# Fitting a nanobody to the face of a four-helix bundle

How do you cover a hydrophobic patch without stranding the charges around it? That is the problem on this four-helix bundle protein from the Patescibacteria group, where valine, leucine, alanine and tyrosine sit among lysines and glutamates. All structures and binding changes here are computational predictions, not observations.

Target: MIYDVTDPDVYNRAVKALKLVYNLEKQIPNSHFKLRVQLTSAAEGIPAHLAEGFAKRRFVKEWKRFLEIAMGSSDEVITHARVIEILAAHAQYIDKALCQKVIDEYKIISKQINKLRNNWIDYNKK

Starting nanobody: QVQLVESGGGLVQAGGSLRLSCAASGSISNVLLAGWYRQAPGKQRELVAAIFLRSGTFYADSVKGRFTLSRDNAKNTVYLQMNSLKPEDTAVYYCNVYDDPEYWGQGTQVTVSS

Predicted structure:
């Protein structure tokens, strides 16, 4: 089946997922403010890069470059959320279940971006 | 439902400035992102600038350094200050607010003559 992944489904998912990230960010104390900023910057970058790449999608190399950047940012969110999960073991005000929810959601986002990147050329080269 | 009303478009000579405004009918203080897209004749709609809830900002490379996005949560308004305008900036500019769902304005025409 030819799947048209130029649809904004992953864009919409990445924007909606910001709700989870902002809820987690609120629980990170000021002593870890750099981690808070890194988490939110990585998460906010995903929909921005997806939107910019989509506007340039007729240039396949540019589209794939933005997809790679967005996927890297999604993997950074996962990495930061795992660090926060370790902090949650020692900080009762950090919700470990929310950490896992962020990790799970961004794993899905990364897979969707990767699938979009990998499948694009195959459909357009036939 | 949130209604978005753009204003501030018009005709301007190259090198000139315009300030676009997007007034929202409801609060934008907790929206996930707010920003501007544009669509030139014969082209796809493209992101121009976005501001996220934690104030992360994004600018398309073509406008970086010339355009400044800001928001005034007390007035429920998003602004795009456009300086050093070029003919290639000619487009319909659309306000976008994402609060799940996504809302769009009707667009305002910006025409930059050389």
């Amino acid at each position: 089946m030819i799947y048209d992944v130029t649809d904004p489904d992953v864009y919409n998912r990445a924007v909606k997922a910001l709700k989870l990230v902002y809820n987690l960010e609120k629980q990170i104390p000021n002593s870890h403010f750099k981690l808070r900023v890194q988490l939110t910057s990585a998460a906010e970058g995903i929909p921005a890069h997806l939107a910019e790449g989509f506007a340039k999608r007729r240039f396949v190399k540019e589209w794939k470059r933005f997809l790679e950047i967005a996927m890297g940012s999604s993997d950074e969110v996962i990495t930061h959320a795992r660090v926060i999960e370790i902090l949650a073991a020692h900080a009762q005000y950090i919700d470990k279940a929310l950490c896992q929810k962020v990790i799970d959601e961004y794993k899905i986002i990364s897979k969707q971006i990767n699938k979009l990147r990998n499948n694009w050329i195959d459909y357009n080269k036939k | 439902q949130v209604q978005l009303v753009e204003s501030g478009g018009g005709l301007v000579q190259a090198g000139g400035s315009l300030r676009l405004s997007c007034a929202a009918s409801g609060s934008i203080s907790n929206v996930l992102l707010a920003g501007w897209y544009r669509q030139a004749p014969g082209k796809q709609r493209e992101l121009v600038a976005a501001i996220f809830l934690r104030s992360g900002t994004f600018y398309a490379d073509s406008v970086k350094g010339r355009f400044t996005l800001s928001r005034d949560n007390a007035k429920n308004t998003v602004y795009l200050q456009m300086n050093s305008l070029k003919p290639e900036d000619t487009a319909v500019y659309y306000c976008n607010v994402y609060d799940d769902p996504e809302y769009w304005g009707q667009g305002t025409q910006v025409t930059v003559s050389s």

Numbering is sequential along each chain, with no antibody scheme, and mutations are always in the binder.

Initially, the binder's CDR1 rests on target Val15, Lys19 and Tyr22. CDR2 reaches from target Leu18, Tyr22 and Glu25 across to Glu44, Ala48 and Glu52, while CDR3 meets target Tyr11, Asn12, Val15, Lys16 and Lys19. This design is the current lead until a mutant beats it.

## 1. p.Leu33Asp and p.Asp100Gly

This mutant's predicted grip on the target loosens sharply. In the current lead, Leu33 covers target Val15, and Asp100 forms salt bridges with target Lys16 and Lys19. No reliable pose emerges, but putting a carboxylate against valine and deleting the salt bridges could both be costly.

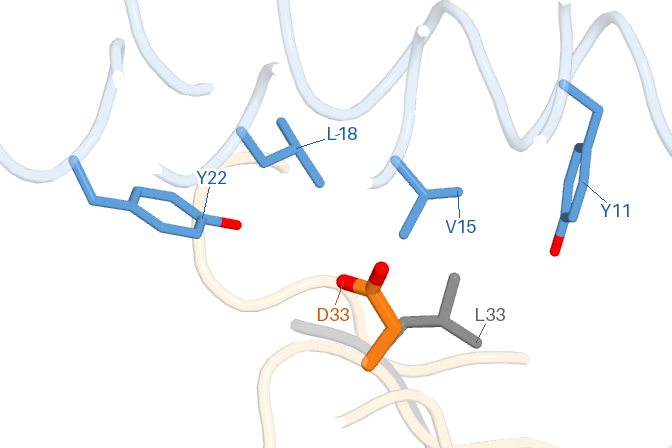
The p.Leu33Asp mutation overlaid on the earlier pose, with the old side chain gray, the new one orange, and target Tyr11, Val15, Leu18 and Tyr22 blue. The close-ups each come from a single predicted structure, whose polar contacts are dashed; some don't hold up in repeat predictions, and the text doesn't count them.

## 2. p.Phe52Tyr, p.Phe58Leu and p.Glu102Arg

Following these mutations, computed binding is greatly reduced. Binder Phe52 normally nestles among target Leu18, Glu44, Pro47 and Ala48, where an added hydroxyl may fit poorly. Binder Phe58 lies on target Ala48 and Glu52, while binder Glu102 only grazes target Tyr11. The mutant cannot be placed with confidence, and no single mutation can be blamed.

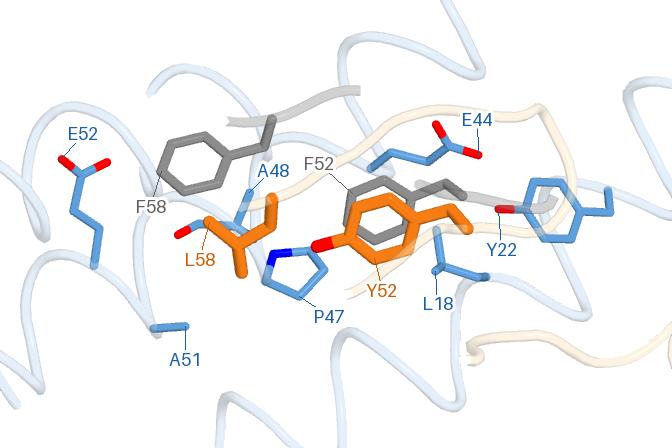
The p.Phe52Tyr and p.Phe58Leu sites with target Leu18, Pro47, Ala48 and Glu52.

## 3. p.Leu32Trp, p.Ser55Trp and p.Tyr98Glu

This binder is expected to be far looser than the current lead. Its pose is uncertain, but tryptophan may crowd the spot where binder Leu32 meets target Val15, Lys19 and Tyr22. Glutamate replaces a ring lying on target Tyr11 and Val15. Binder Ser55, which merely brushes target Glu44, has little contact to lose.

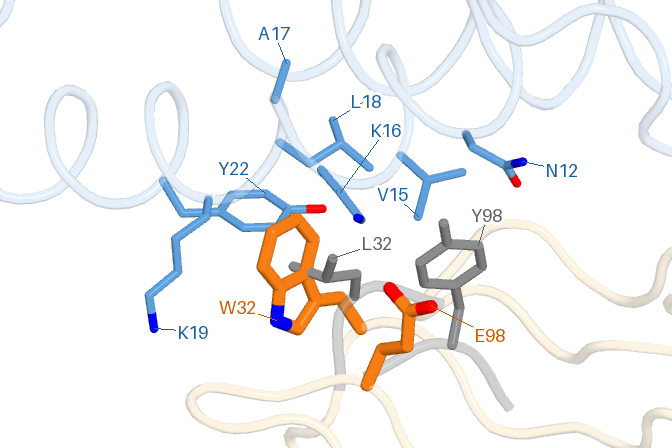
The p.Leu32Trp and p.Tyr98Glu sites with target Asn12, Val15, Lys19 and Tyr22.

## 4. p.Leu32Met, p.Gly56Glu and p.Tyr98Leu

Modelled recognition of the target is much poorer than in the current lead, with no dependable pose. Binder Gly56 makes a backbone hydrogen bond with target Glu44, so a glutamate here could be repelled. The other mutations are hydrophobic, but change the shapes presented to target Val15.

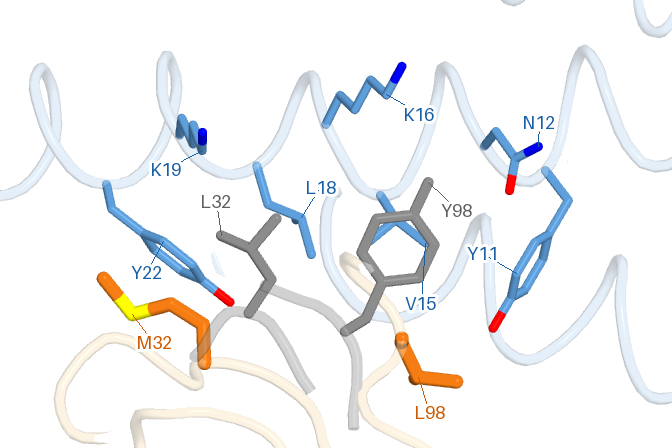
Overlay of p.Tyr98Leu and p.Leu32Met on the earlier pose, near target Tyr11, Val15 and Tyr22.

## 5. p.Leu32Phe, p.Phe52Arg and p.Arg54Tyr

The computed hold on the target weakens drastically. Tyrosine cannot reproduce binder Arg54's salt bridge to target Glu25, and arginine at 52 brings charge toward target Leu18 and Pro47. Phenylalanine also adds bulk at 32. Without a trustworthy pose, these remain suspects only.

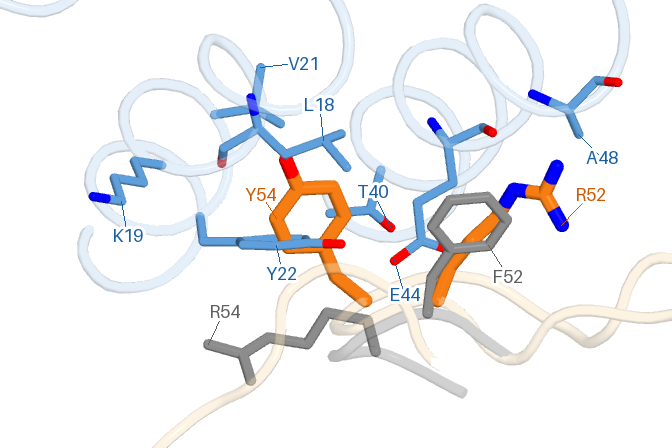
Overlay of p.Phe52Arg and p.Arg54Tyr on the earlier pose, near target Leu18, Tyr22, Thr40 and Glu44.

## 6. p.Gly56Asp, p.Phe58Glu and p.Asp100Glu

Predicted binding falls steeply after these changes, and the geometry is unresolved. Repulsion is a reasonable guess, since the new acids at 56 and 58 would face target Glu44 and Glu52. Binder position 100 keeps its charge, though its reach toward the target lysines changes.

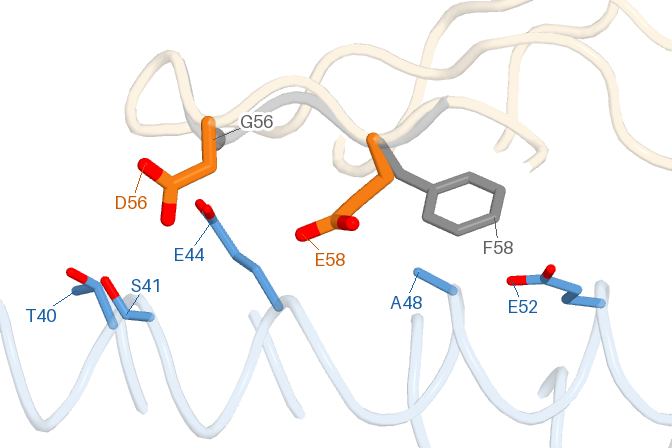
Overlay of p.Phe58Glu and p.Gly56Asp on the earlier pose, near target Glu44, Ala48 and Glu52.

## 7. p.Leu32Lys and p.Leu33Gln

The prediction is a much weaker binder than the current lead. Both original leucines touch target Val15, and polar replacements probably cover it poorly. The new lysine might also repel target Lys19, although there is no credible pose to check.

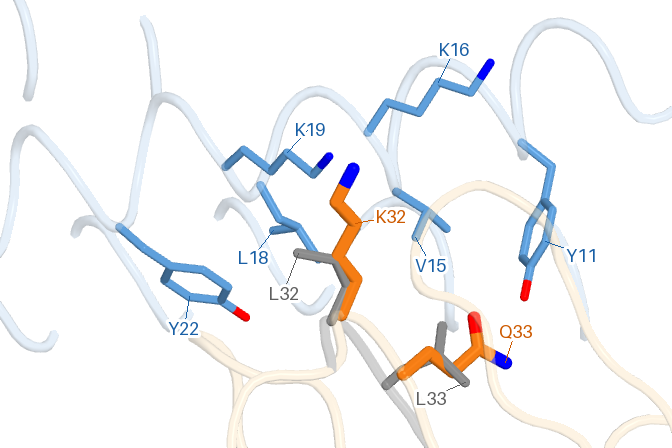
Overlay of p.Leu32Lys and p.Leu33Gln on the earlier pose, near target Val15, Lys19 and Tyr22.

## 8. p.Leu32Thr and p.Phe58Met

Computed recognition drops far below the current lead's, and no convincing complex forms. Charge is unchanged, so shape may matter: threonine could be too short to span target Val15, Lys19 and Tyr22, and methionine offers target Ala48 no flat ring.

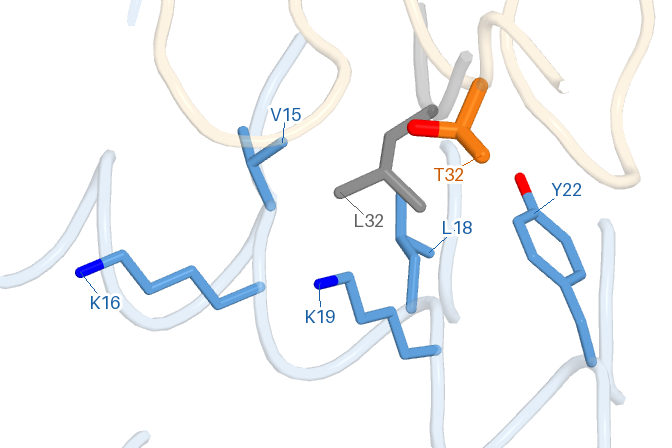
Overlay of p.Leu32Thr on the earlier pose, near target Val15, Lys19 and Tyr22.

## 9. p.Leu53Phe and p.Asp100Gly

The modelled grip slackens severely, leaving the placement in doubt. Phenylalanine enlarges a side chain resting on target Tyr22, while glycine again removes the partner of target Lys16 and Lys19. As in mutant 1, the accompanying mutation hides what those salt bridges alone are worth.

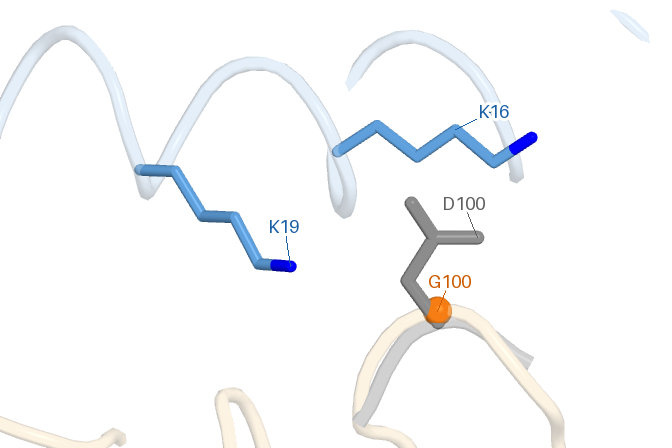
The p.Asp100Gly site with target Lys16 and Lys19.

## 10. p.Ser55Glu and p.Tyr98Pro

With this pair, expected binding is heavily reduced. Proline gives up binder Tyr98's packing against target Tyr11 and Val15 and may distort CDR3, while glutamate adds negative charge near target Glu44. Both explanations rest on the old pose, because the new one is unreliable.

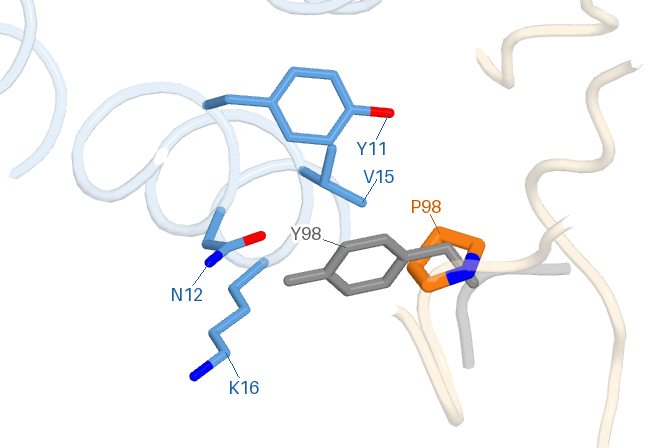
Overlay of p.Tyr98Pro on the earlier pose, near target Tyr11, Asn12, Val15 and Lys16.

## 11. p.Gly56Tyr, p.Phe58Leu and p.Tyr98Lys

This mutant is predicted to bind far more loosely than the current lead. In a shifted pose, binder Tyr56 keeps the backbone bond, lies against target Glu44, Gly45 and Ala48, and hydrogen-bonds to target His49. Binder Arg54 also gains packing on target Glu44.

However, binder Leu58 hardly reaches the surface and Lys98 finds no stable partner. The binder also loses Leu33's contact with target Val15, Gln44's hydrogen bond to target Arg57, and Asp100's packing on target Lys16. The local gains apparently cannot pay for such widespread losses.

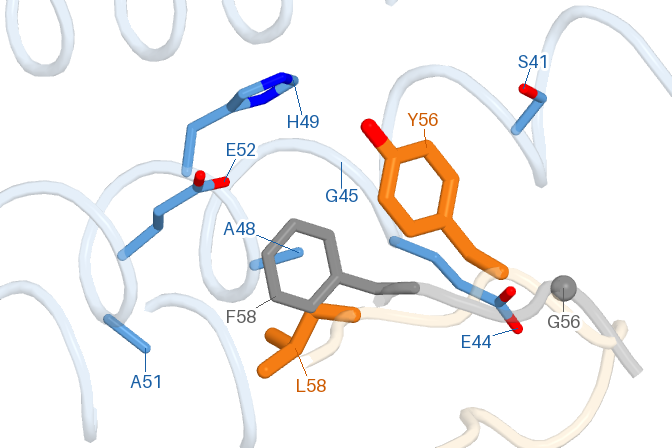
The p.Gly56Tyr and p.Phe58Leu sites with target Glu44, Gly45, Ala48, His49 and Ala51.

## 12. p.Gly56Arg and p.Phe58His

Predicted recognition is greatly improved, and this mutant becomes the current lead. Binder His58 keeps a ring on target Ala48 and hydrogen-bonds to target Glu52, which phenylalanine could only lean against. That glutamate also gains packing from binder Leu47 and a backbone hydrogen bond with binder Asp61.

Binder Arg56 loses glycine's backbone bond and only skims target Ser41 and Glu44, so its contacts explain little. Its charge may suit this acidic area, but the two mutations' effects cannot be separated. Both carry forward.

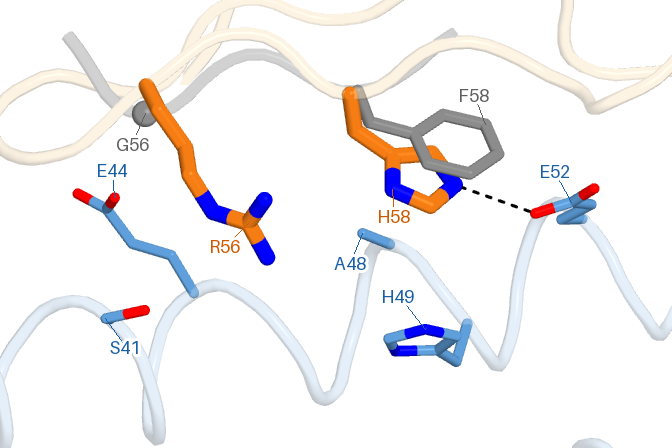
The p.Phe58His and p.Gly56Arg sites with target Ser41, Glu44, Ala48 and Glu52.

## 13. p.Leu32Lys, p.Phe52Tyr and p.Tyr98Ser

Against the new lead, the computed grip loosens dramatically, with no well-defined pose. Each mutation makes a packing residue more polar, plausibly spoiling coverage of target Val15 and Leu18. Serine also removes the ring beside target Tyr11.

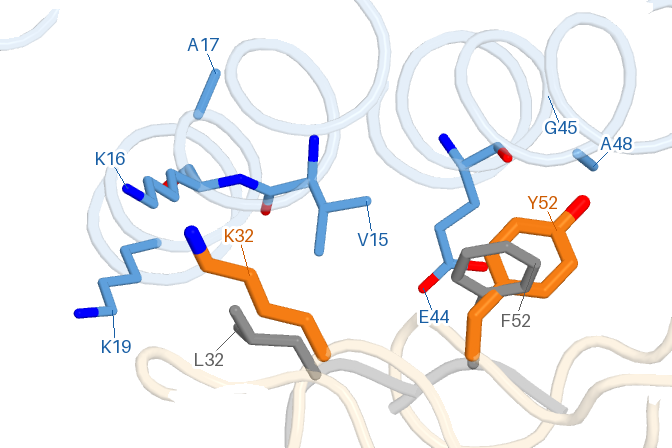
Overlay of p.Phe52Tyr and p.Leu32Lys on the earlier pose, near target Val15, Lys19, Glu44 and Ala48.

## 14. p.Leu53Ile and p.Tyr98Ile

Modelled binding is much reduced following these swaps. Binder Ile53 still touches target Tyr22, and Ile98 still meets target Tyr11 and Val15, though the hydrogen bond to target Asn12 disappears.

Elsewhere, binder Arg56 gains contact with target Ser41, but binder Leu33 leaves target Val15, and binder Arg54 loses its packing on target Thr40 and its backbone bond with target Glu44. Isoleucine branches close to the backbone, which may unsettle neighbouring residues.

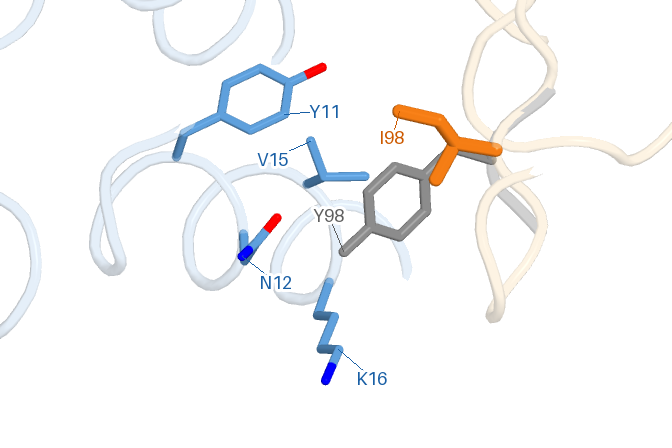
The p.Tyr98Ile site with target Tyr11, Asn12, Val15 and Lys16.

## 15. p.Leu32Tyr, p.Phe52Pro and p.Asp100Gly

Expected affinity is far below the current lead's. No clear binding mode appears, but each mutation has a plausible cost: extra bulk near target Tyr22, loss of the aromatic ring against target Leu18 and Pro47, and no acid for the target lysines.

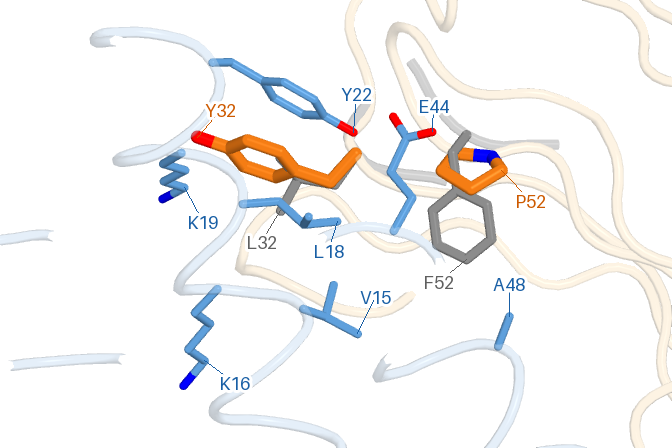
Overlay of p.Leu32Tyr and p.Phe52Pro on the earlier pose, near target Val15, Leu18, Tyr22 and Ala48.

## 16. p.Leu33Val, p.Ser55Tyr and p.Tyr98Phe

Computed recognition is far better than in the current lead, and all three mutations are kept. In mutant 12, binder Ser55 touches and hydrogen-bonds to target Glu44. Tyr55 retains the backbone bond and reaches target Glu25, Val37 and Thr40, hydrogen-bonding to Glu25. A ring with a polar tip seems well suited to that mixed surface.

Binder Val33 still covers target Val15. Binder Phe98 lacks the hydrogen bond to target Asn12 but lies against Tyr11, Asn12, Val15 and Lys16 on that helix, suggesting that the ring matters more than the hydroxyl. Binder Arg56 also gains a backbone bond with target Glu44. The credit belongs to the set.

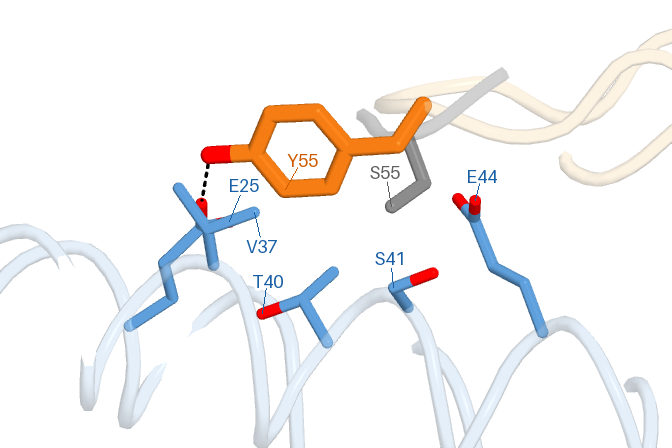
The p.Ser55Tyr site with target Glu25, Val37, Thr40 and Glu44.

## What this target wants

Mutant 16 is the best overall, with far stronger predicted binding than the start and a confidently modelled interface. It carries p.Leu33Val, p.Ser55Tyr, p.Gly56Arg, p.Phe58His and p.Tyr98Phe.

Final nanobody: QVQLVESGGGLVQAGGSLRLSCAASGSISNVLVAGWYRQAPGKQRELVAAIFLRYRTHYADSVKGRFTLSRDNAKNTVYLQMNSLKPEDTAVYYCNVFDDPEYWGQGTQVTVSS

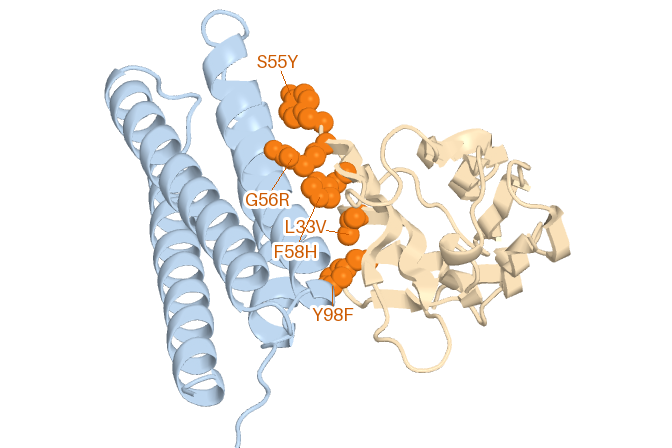
The final complex, with the target pale blue, the binder pale orange, and side chains that differ from the start as orange spheres.

The predictions favor hydrophobic cover for target Tyr11, Val15, Leu18 and Tyr22: leucines at binder positions 32 and 53, a compact aliphatic residue at 33, phenylalanine at 52 and an aromatic ring at 98.

Around that patch, they favor partners for the charges. Binder Asp100 pairs with target Lys16 and Lys19, binder Arg54 and Tyr55 engage target Glu25, binder Arg56 lies along target Glu44, and binder His58 hydrogen-bonds to target Glu52 while covering Ala48.

They disfavor combinations that put acids at binder positions 55, 56 or 58, add polarity to the hydrophobic patch, remove the aromatic rings at 52, 58 or 98, or strip the acid from 100. Since every mutant changes several residues, each single-position preference remains an inference.